A nanobody against bacterial ribosomal protein uL6

Target, the bacterial large ribosomal subunit protein uL6: MSRIGKKPVVVPKGVTVTIDGSTVTVKGPKGTLTRTFDPRIKISLIEDQIIVERTSEEKEVRALHGTTRALIQNMVTGVSEGFSVTLKIRGVGYRAELKGKDLQMSLGFSHPVVIQSIEGIQFQVPSADTVVVSGIDKQLVTQVAANIRRYRIPDAYKGKGIWYEGEQRPLKPGKAVGKGK

Starting nanobody, numbered sequentially along the chain: EVQLVESGGGLVKPGGSLRLSCAASGFIFILFTMAWFRQAPGKEREFVSAITSGGSTHYADSVKGRFTISRDNAKNSLYLQMNSLRAEDTAVYYCAAKFLVVGPLGHLPLYLYWGQGTLVTVSS

The two are predicted to dock like this:
């Protein structure tokens, strides 16, 4: 019985894994990712499974064990299926469009906000109120989406701003129209 | 959760030197242009210097030749070496991070993340 604290990572067909010490490279239909992990976590490939094992029972190493397994799973999923985050823009006059590969947004500032594309990230604007951020690196996709949303975090009263798709956030009731405070 | 924490401010005589540091966490540091801004009492926050992820440096005219910006991507740290300090350099200095947005380096709304600031006083 091994000291696996988490279930092995299954490698789907079409994904190739190379492990060199603490450095893991995964190659799949959507691209290639490489990452070096803490050497206190042992990583090996047995058939179609990546086995992630801790070398001690120390609290810090147990935390690293779970994190390492999760990150490897994200790498495998990213190169096979990819990741995307969909953002929804609410508000009169707020809109998005593509400017070449760049994302341009009108968000009520004196100038539009233009987000430069980078390697590994694709922007899609299926409608003026919808932005899709996609790529194979989950951390990168997630951070790009979060930074875009931060330009206009939803207003607490009317919900004007940039929402994650499916985000549910109670809005505060508007102030009563009246004089009897 | 993003944090930018400045340090290294203090009291210094005119002509002296000071080195500011900014420790960053919670974001992919190498994807950001890092910058220093400053705000003197009663004045608007103004651009001091920026360094892109590729290492290109930019300076406001008032500090060019006296200040040197640098970054250490391995330590997620930003630095400002300030030499030949003058009374007009007295201000709160802020670390700031700009993500991928096209525009002038001094345009404050382009910077998503800001530190709390460190006070530099240049006085006899």
């Amino acid at each position: 019985m091994s000291r696996i604290g988490k279930k092995p990572v299954v490698v789907p067909k079409g994904v190739t894994v190379t492990i060199d010490g603490s450095t893991v490279t995964v190659k799949g239909p959507k691209g290639t990712l490489t990452r070096t992990f803490d050497p206190r976590i042992k990583i090996s490939l047995i058939e179609d499974q990546i086995i992630v094992e801790r070398t001690s029972e120390e609290k810090e190493v147990r935390a690293l064990h779970g994190t390492t397994r999760a990150l490897i799973q994200n790498m495998v999923t990213g190169v096979s299926e990819g990741f995307s985050v969909t953002l929804k823009i609410r508000g009169v006059g707020y809109r998005a469009e593509l400017k070449g590969k760049d994302l341009q947004m009108s968000l009520g500032f004196s100038h539009p906000v233009v987000i430069q594309s980078i390697e590994g990230i694709q922007f899609q604007v299926p409608s003026a109120d919808t932005v899709v951020v996609s790529g194979i690196d989950k951390q990168l996709v997630t951070q790009v989406a979060a930074n875009i949303r931060r330009y206009r975090i939803p207003d607490a009263y009317k919900g004007k701003g940039i929402w994650y798709e499916g985000e549910q956030r109670p809005l505060k009731p508007g102030k009563a129209v009246g004089k009897g405070k | 959760e993003v944090q930018l924490v400045e340090s290294g401010g203090g009291l210094v005589k005119p002509g002296g030197s000071l080195r500011l540091s900014c420790a960053a966490s919670g974001f992919i540091f190498i994807l950001f242009t890092m910058a220093w801004f400053r705000q003197a009492p009663g004045k608007e926050r103004e651009f001091v210097s920026a360094i892109t992820s590729g290492g290109s440096t930019h300076y406001a005219d008032s500090v060019k030749g006296r200040f040197t910006i640098s970054r250490d991507n391995a330590k997620n740290s930003l630095y400002l070496q300030m030499n030949s300090l003058r009374a007009e350099d007295t201000a709160v200095y802020y670390c700031a991070a700009k993500f991928l947005v096209v525009g002038p380096l001094g345009h404050l709304p382009l910077y998503l993340y800001w530190g709390q600031g460190t006070l530099v006083t240049v006085s006899s």

All structures and binding outcomes here are predictions from a modelled interface, not measurements.

1. The first replacements, I to M at position 28 and P to E at position 109, were flagged for a predicted affinity gain. In CDR1, M28 kept the packing against target Q139, L140 and Q143 but lost a backbone hydrogen bond to Q143. In CDR3, where proline had only grazed target Y151, E109 lay against target F109 and hydrogen-bonded to target S110. That new hold on a target loop may explain the gain, though neither replacement was tested alone. This design became the template, the running best on which further trials were built.

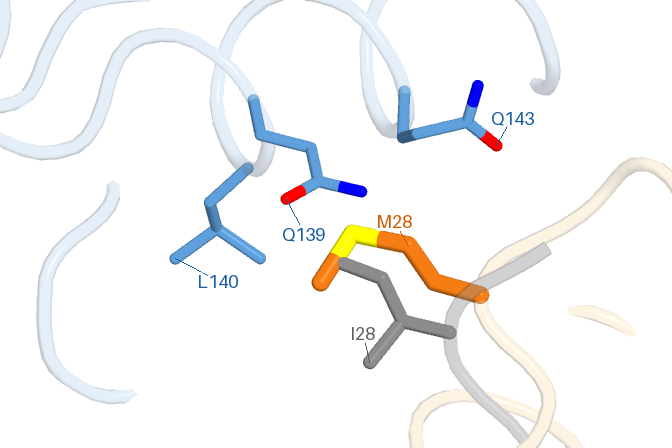
I to M at position 28, with the old side chain gray, the new one orange, and target Q139, L140 and Q143 blue. Dashes in these pictures mark polar contacts in a single prediction; the discussion ignores those that don't recur across predictions.

2. The variant with F to W at position 99, V to W at position 101 and V to F at position 102 was predicted to bind far worse than the template. F99 had rested on target I115, V144 and N147, V101 on target V113 and Y151, and V102 had paired its backbone with target V114. The variant could not be placed reliably, so crowding by three larger side chains is only a guess.

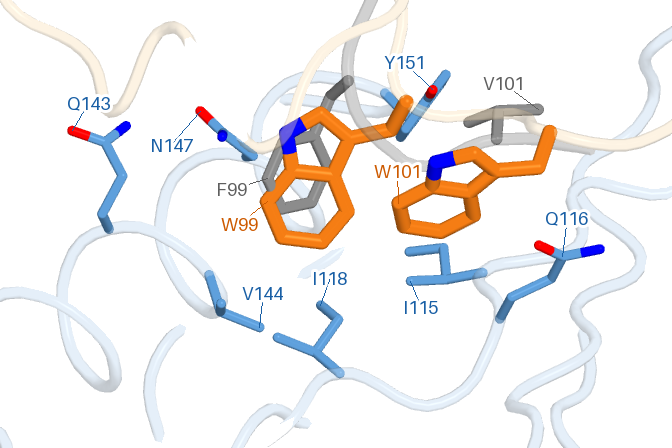
F to W at position 99 and V to W at position 101, with target I115, V144, N147 and Y151.

3. Combining V to T at position 101 with E to G at position 109 was computed to be strongly unfavorable. T101 kept target Y151 but traded target V113 for V114, G109 let go of target F109 and S110, and binder L100 slipped off target I115. A hydroxyl among hydrophobic neighbors and a missing side chain at 109 could both have cost something.

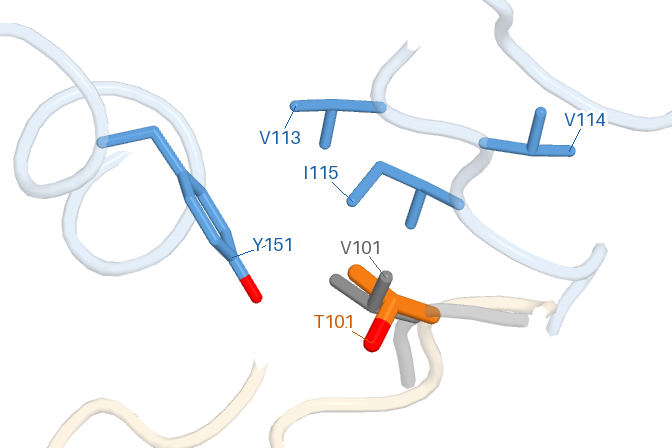
V to T at position 101, with target V113, V114, I115 and Y151.

4. After M to T at position 28, E to Q at position 109 and L to M at position 110, predicted affinity was essentially unchanged, and the template stayed. T28 exchanged its packing for a hydrogen bond to target Q143, Q109 kept target F109 but not S110, and binder F32 left target N147. M110 retained the backbone bond to target Y151 and added packing on target F109 and V113, perhaps offsetting those losses.

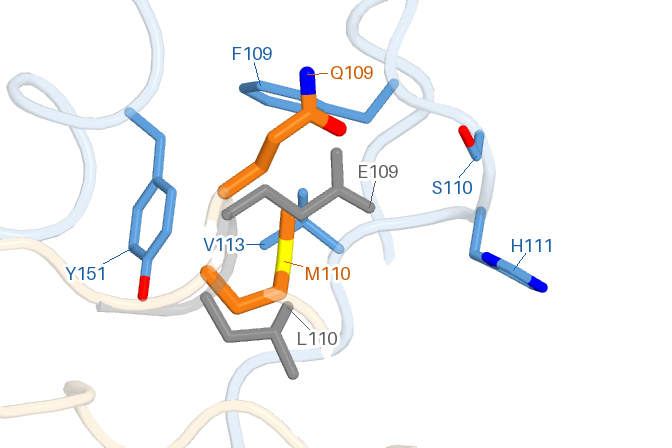
E to Q at position 109 and L to M at position 110, with target F109, S110, V113 and Y151.

5. F to Y at position 27 with E to D at position 109 registered as roughly neutral for predicted affinity and was not kept. Either ring at 27 only brushed the target, and binder M28 lost target Q139. The shorter D109 still lay on target F109 without bonding to S110, which suggests that this hydrogen bond was dispensable.

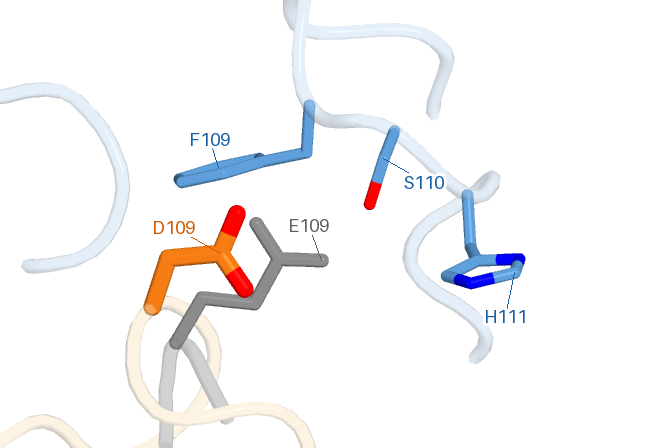
E to D at position 109, with target F109, S110 and H111.

6. With L to I at position 100 and Y to F at position 113, the design was a better predicted binder than the template and replaced it. I100 preserved the main-chain bond with target Q116 and the contact with I118, while its other packing moved from target I115 to Q116. Binder F99 also reached target I118, though M28 lost target Q139. F113 stayed on target R150 but, lacking the hydroxyl, no longer bonded to N147. A beta-branched residue may suit the strand-like pairing at 100, but the two effects were not separated.

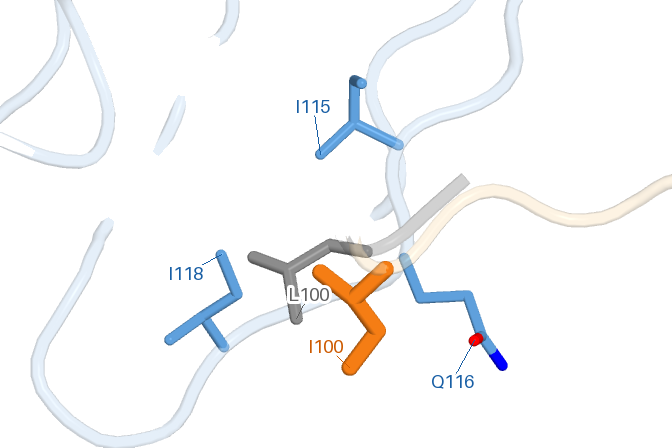
L to I at position 100, with target I115, Q116 and I118.

7. Together, I to S at position 30, V to I at position 102 and L to P at position 105 were modelled as favorable, and all entered the template. Positions 30 and 105 had no lasting target contact before or after, and I102 repeated valine's backbone bond to target V114 and packing on V114 and Q116. Elsewhere, F99 gained a backbone hydrogen bond to target Y151, M28 recovered target Q139, and L31 left target L140. The replaced residues' contacts do not explain the gain; proline may have steadied CDR3.

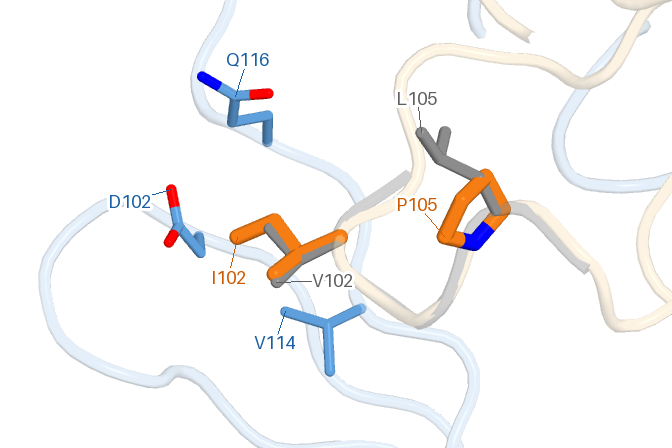
V to I at position 102 and L to P at position 105, with target D102, V114 and Q116.

8. After M to T at position 28 and E to S at position 109, expected affinity fell. T28 again gave up packing on the target helix for a hydrogen bond to Q143, while S109 touched target F109 but lost the bonds to S110. The same threonine had appeared in neutral trial 4, so the difference may lie in the short serine, the absence of M110 or the newer template.

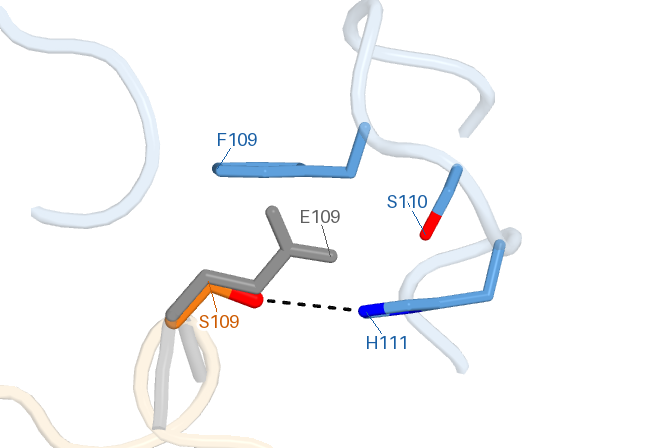
E to S at position 109, with target F109, S110 and H111.

9. K to L at position 98 with L to V at position 112 was flagged for a large predicted affinity loss. Residue 98 only skimmed target Y151 either way. L112 had spanned target R150 and Y151, whereas valine reached only Y151. Binder F99 lost packing on target I118 and Y151, and V101 on target V113. New contacts from binder I100 and L110 apparently did not compensate.

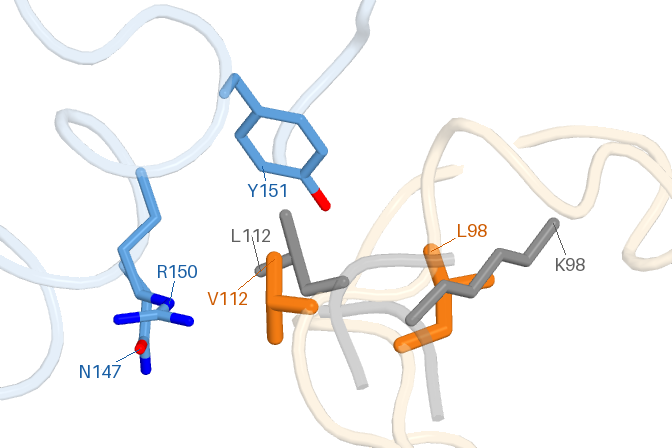
L to V at position 112 and K to L at position 98, with target N147, R150 and Y151.

10. Restoring three starting residues, by I to L at position 100, E to P at position 109 and F to Y at position 113, gave a far worse predicted binder than the template. Y113 regained its hydrogen bond to target N147, but P109 made none to target S110 and L100 stopped packing on target Q116. Binder F99 also lost target I115 and I118, and F32 lost target N147. This agreed with trials 1 and 6 without singling out one position.

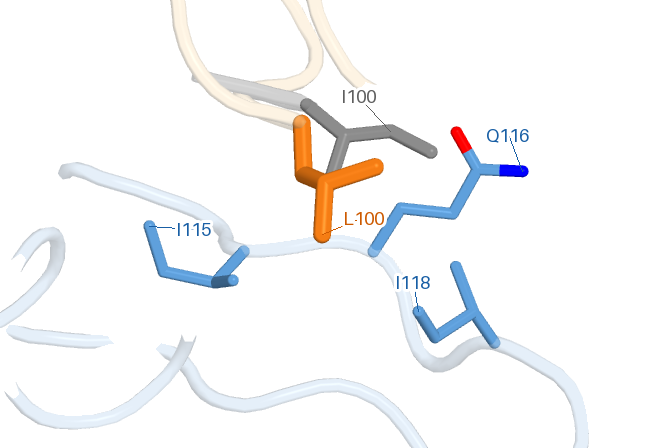
I to L at position 100, with target I115, Q116 and I118.

11. Pairing I to L at position 100 with F to D at position 113 was computed to be unfavorable. D113 formed a salt bridge with target R150 where the ring had lain against it. L100 again lost packing on target Q116, as did F99 on target I118 and Y151 and F32 on target N147. The charge pair seemingly could not repay that loss of buried surface.

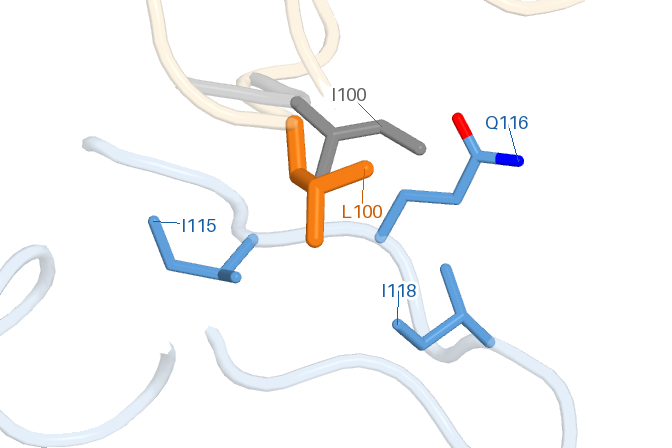
I to L at position 100, shown beside target I115, Q116 and I118.

12. Following V to Y at position 101 and H to A at position 107, modelled affinity was reduced. Y101 lay on target V114 instead of V113 and Y151, and binder I100 lost its main-chain bond to target Q116, as though the ring had displaced the strand. A107 largely gave up histidine's contact with target H111, although binder P104 moved onto that residue and L31 and E109 gained packing elsewhere.

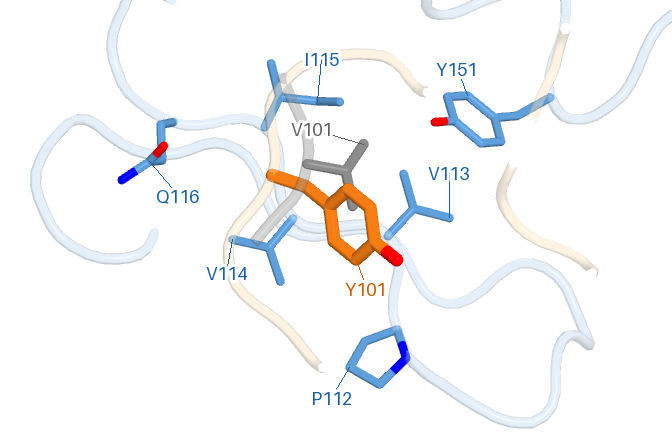
V to Y at position 101, with target V113, V114, Q116 and Y151.

13. The set of K to W at position 98, I to R at position 102 and E to F at position 109 pointed to a large loss of predicted affinity. In the template, K98 hardly met the target, I102 lay along target V114 and Q116, and E109 held target F109 and S110. No dependable bound structure emerged for the variant, so contacts cannot assign the cause.

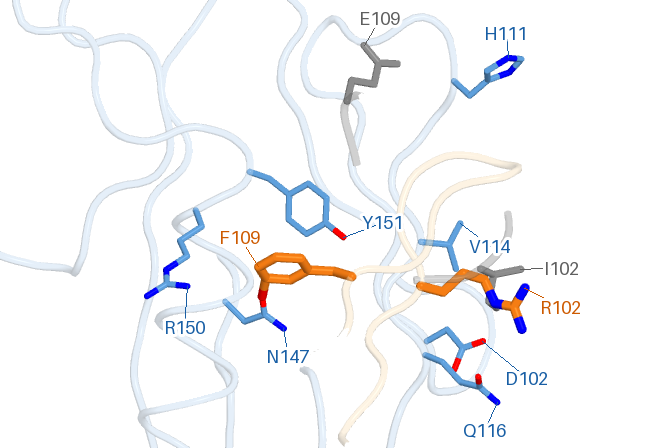
I to R at position 102 and E to F at position 109, with target H111, V114, Q116 and Y151.

14. The variant carrying F to M at position 99, I to R at position 100 and I to L at position 102 was expected to bind less well than the template. F99 had touched target I115, I118, V144, N147 and Y151; methionine kept only I115 and N147. R100 held its backbone pairing and bonded to the backbone of target S117, but left I118. L102 matched isoleucine's contacts, so thinner hydrophobic packing at 99 and 100 seems the likelier cause.

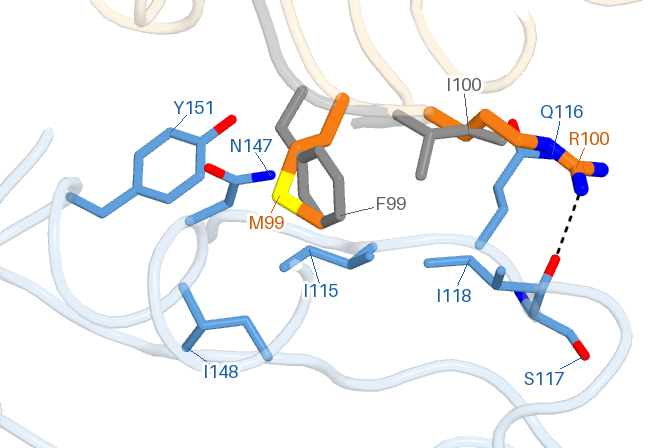
F to M at position 99 and I to R at position 100, with target I115, Q116, S117, I118, N147 and Y151.

15. L to I at position 110 with F to N at position 113 was predicted to be strongly unfavorable. I110 kept the backbone bond to target Y151 but no longer packed against it, and N113 swapped packing on target R150 for a hydrogen bond. Binder L112 gained a backbone bond to R150, yet F99 lost its hold on Y151. As in trial 11, polar contacts seemed a poor substitute for packing.

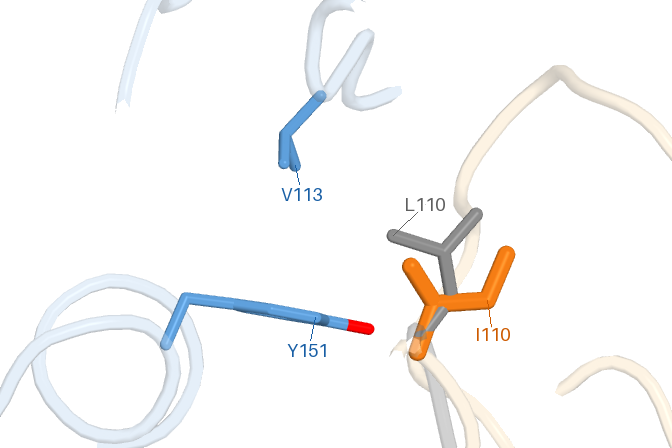
L to I at position 110, with target V113 and Y151.

16. After I to L at position 102, E to R at position 109 and L to I at position 112, predicted affinity dropped sharply. L102 and I112 retained their predecessors' partners, whereas R109 scarcely reached target F109 and lost the bonds to S110. The long, positive arginine is the natural suspect, although altered branching at the other two positions may have contributed.

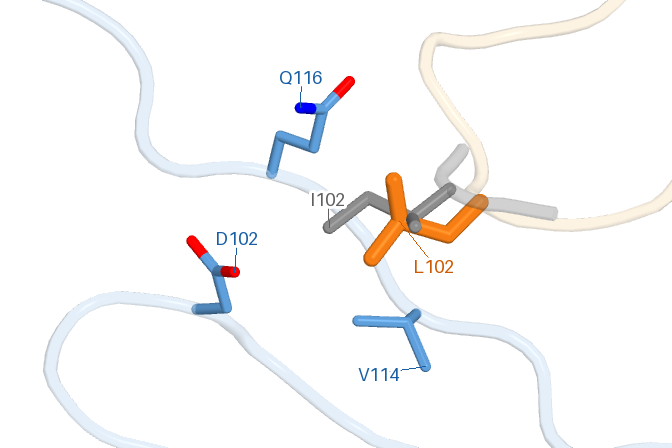
I to L at position 102, with target D102, V114 and Q116.

The best design overall was the template from trial 7, carrying the replacements of trials 1, 6 and 7. Its interface was modelled with confidence, and it was predicted to bind far better than the starting nanobody.

Final sequence: EVQLVESGGGLVKPGGSLRLSCAASGFMFSLFTMAWFRQAPGKEREFVSAITSGGSTHYADSVKGRFTISRDNAKNSLYLQMNSLRAEDTAVYYCAAKFIVIGPPGHLELYLFWGQGTLVTVSS

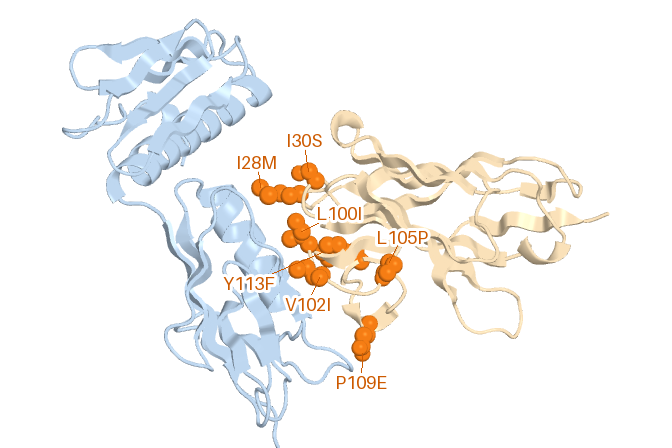
The whole final complex, with the target pale blue, the binder pale orange and side chains that differ from the start as orange spheres.

Against uL6, the predictions favor a hydrophobic CDR3 whose backbone pairs with target Q116 and V114 through binder positions 100 and 102. The best arrangement had phenylalanine at 99, bridging the target's strand and helix, followed by beta-branched isoleucine, valine and isoleucine. Leucines at binder 110 and 112 and phenylalanine at 113 covered target R150 and Y151. Glutamate at binder 109 engaged target F109 and S110, with glutamine and aspartate tolerated in combinations, and H107 met target H111. From CDR1, M28 and F32 added packing along the target helix.

The predictions argue against larger aromatics across binder 99 to 102, threonine at 101, a very small, proline or positive residue at 109, a shorter side chain at 112, and trading nonpolar packing for polar contacts at 100 or 113. Because every trial combined replacements, each of these preferences is an inference about its position, not an isolated effect.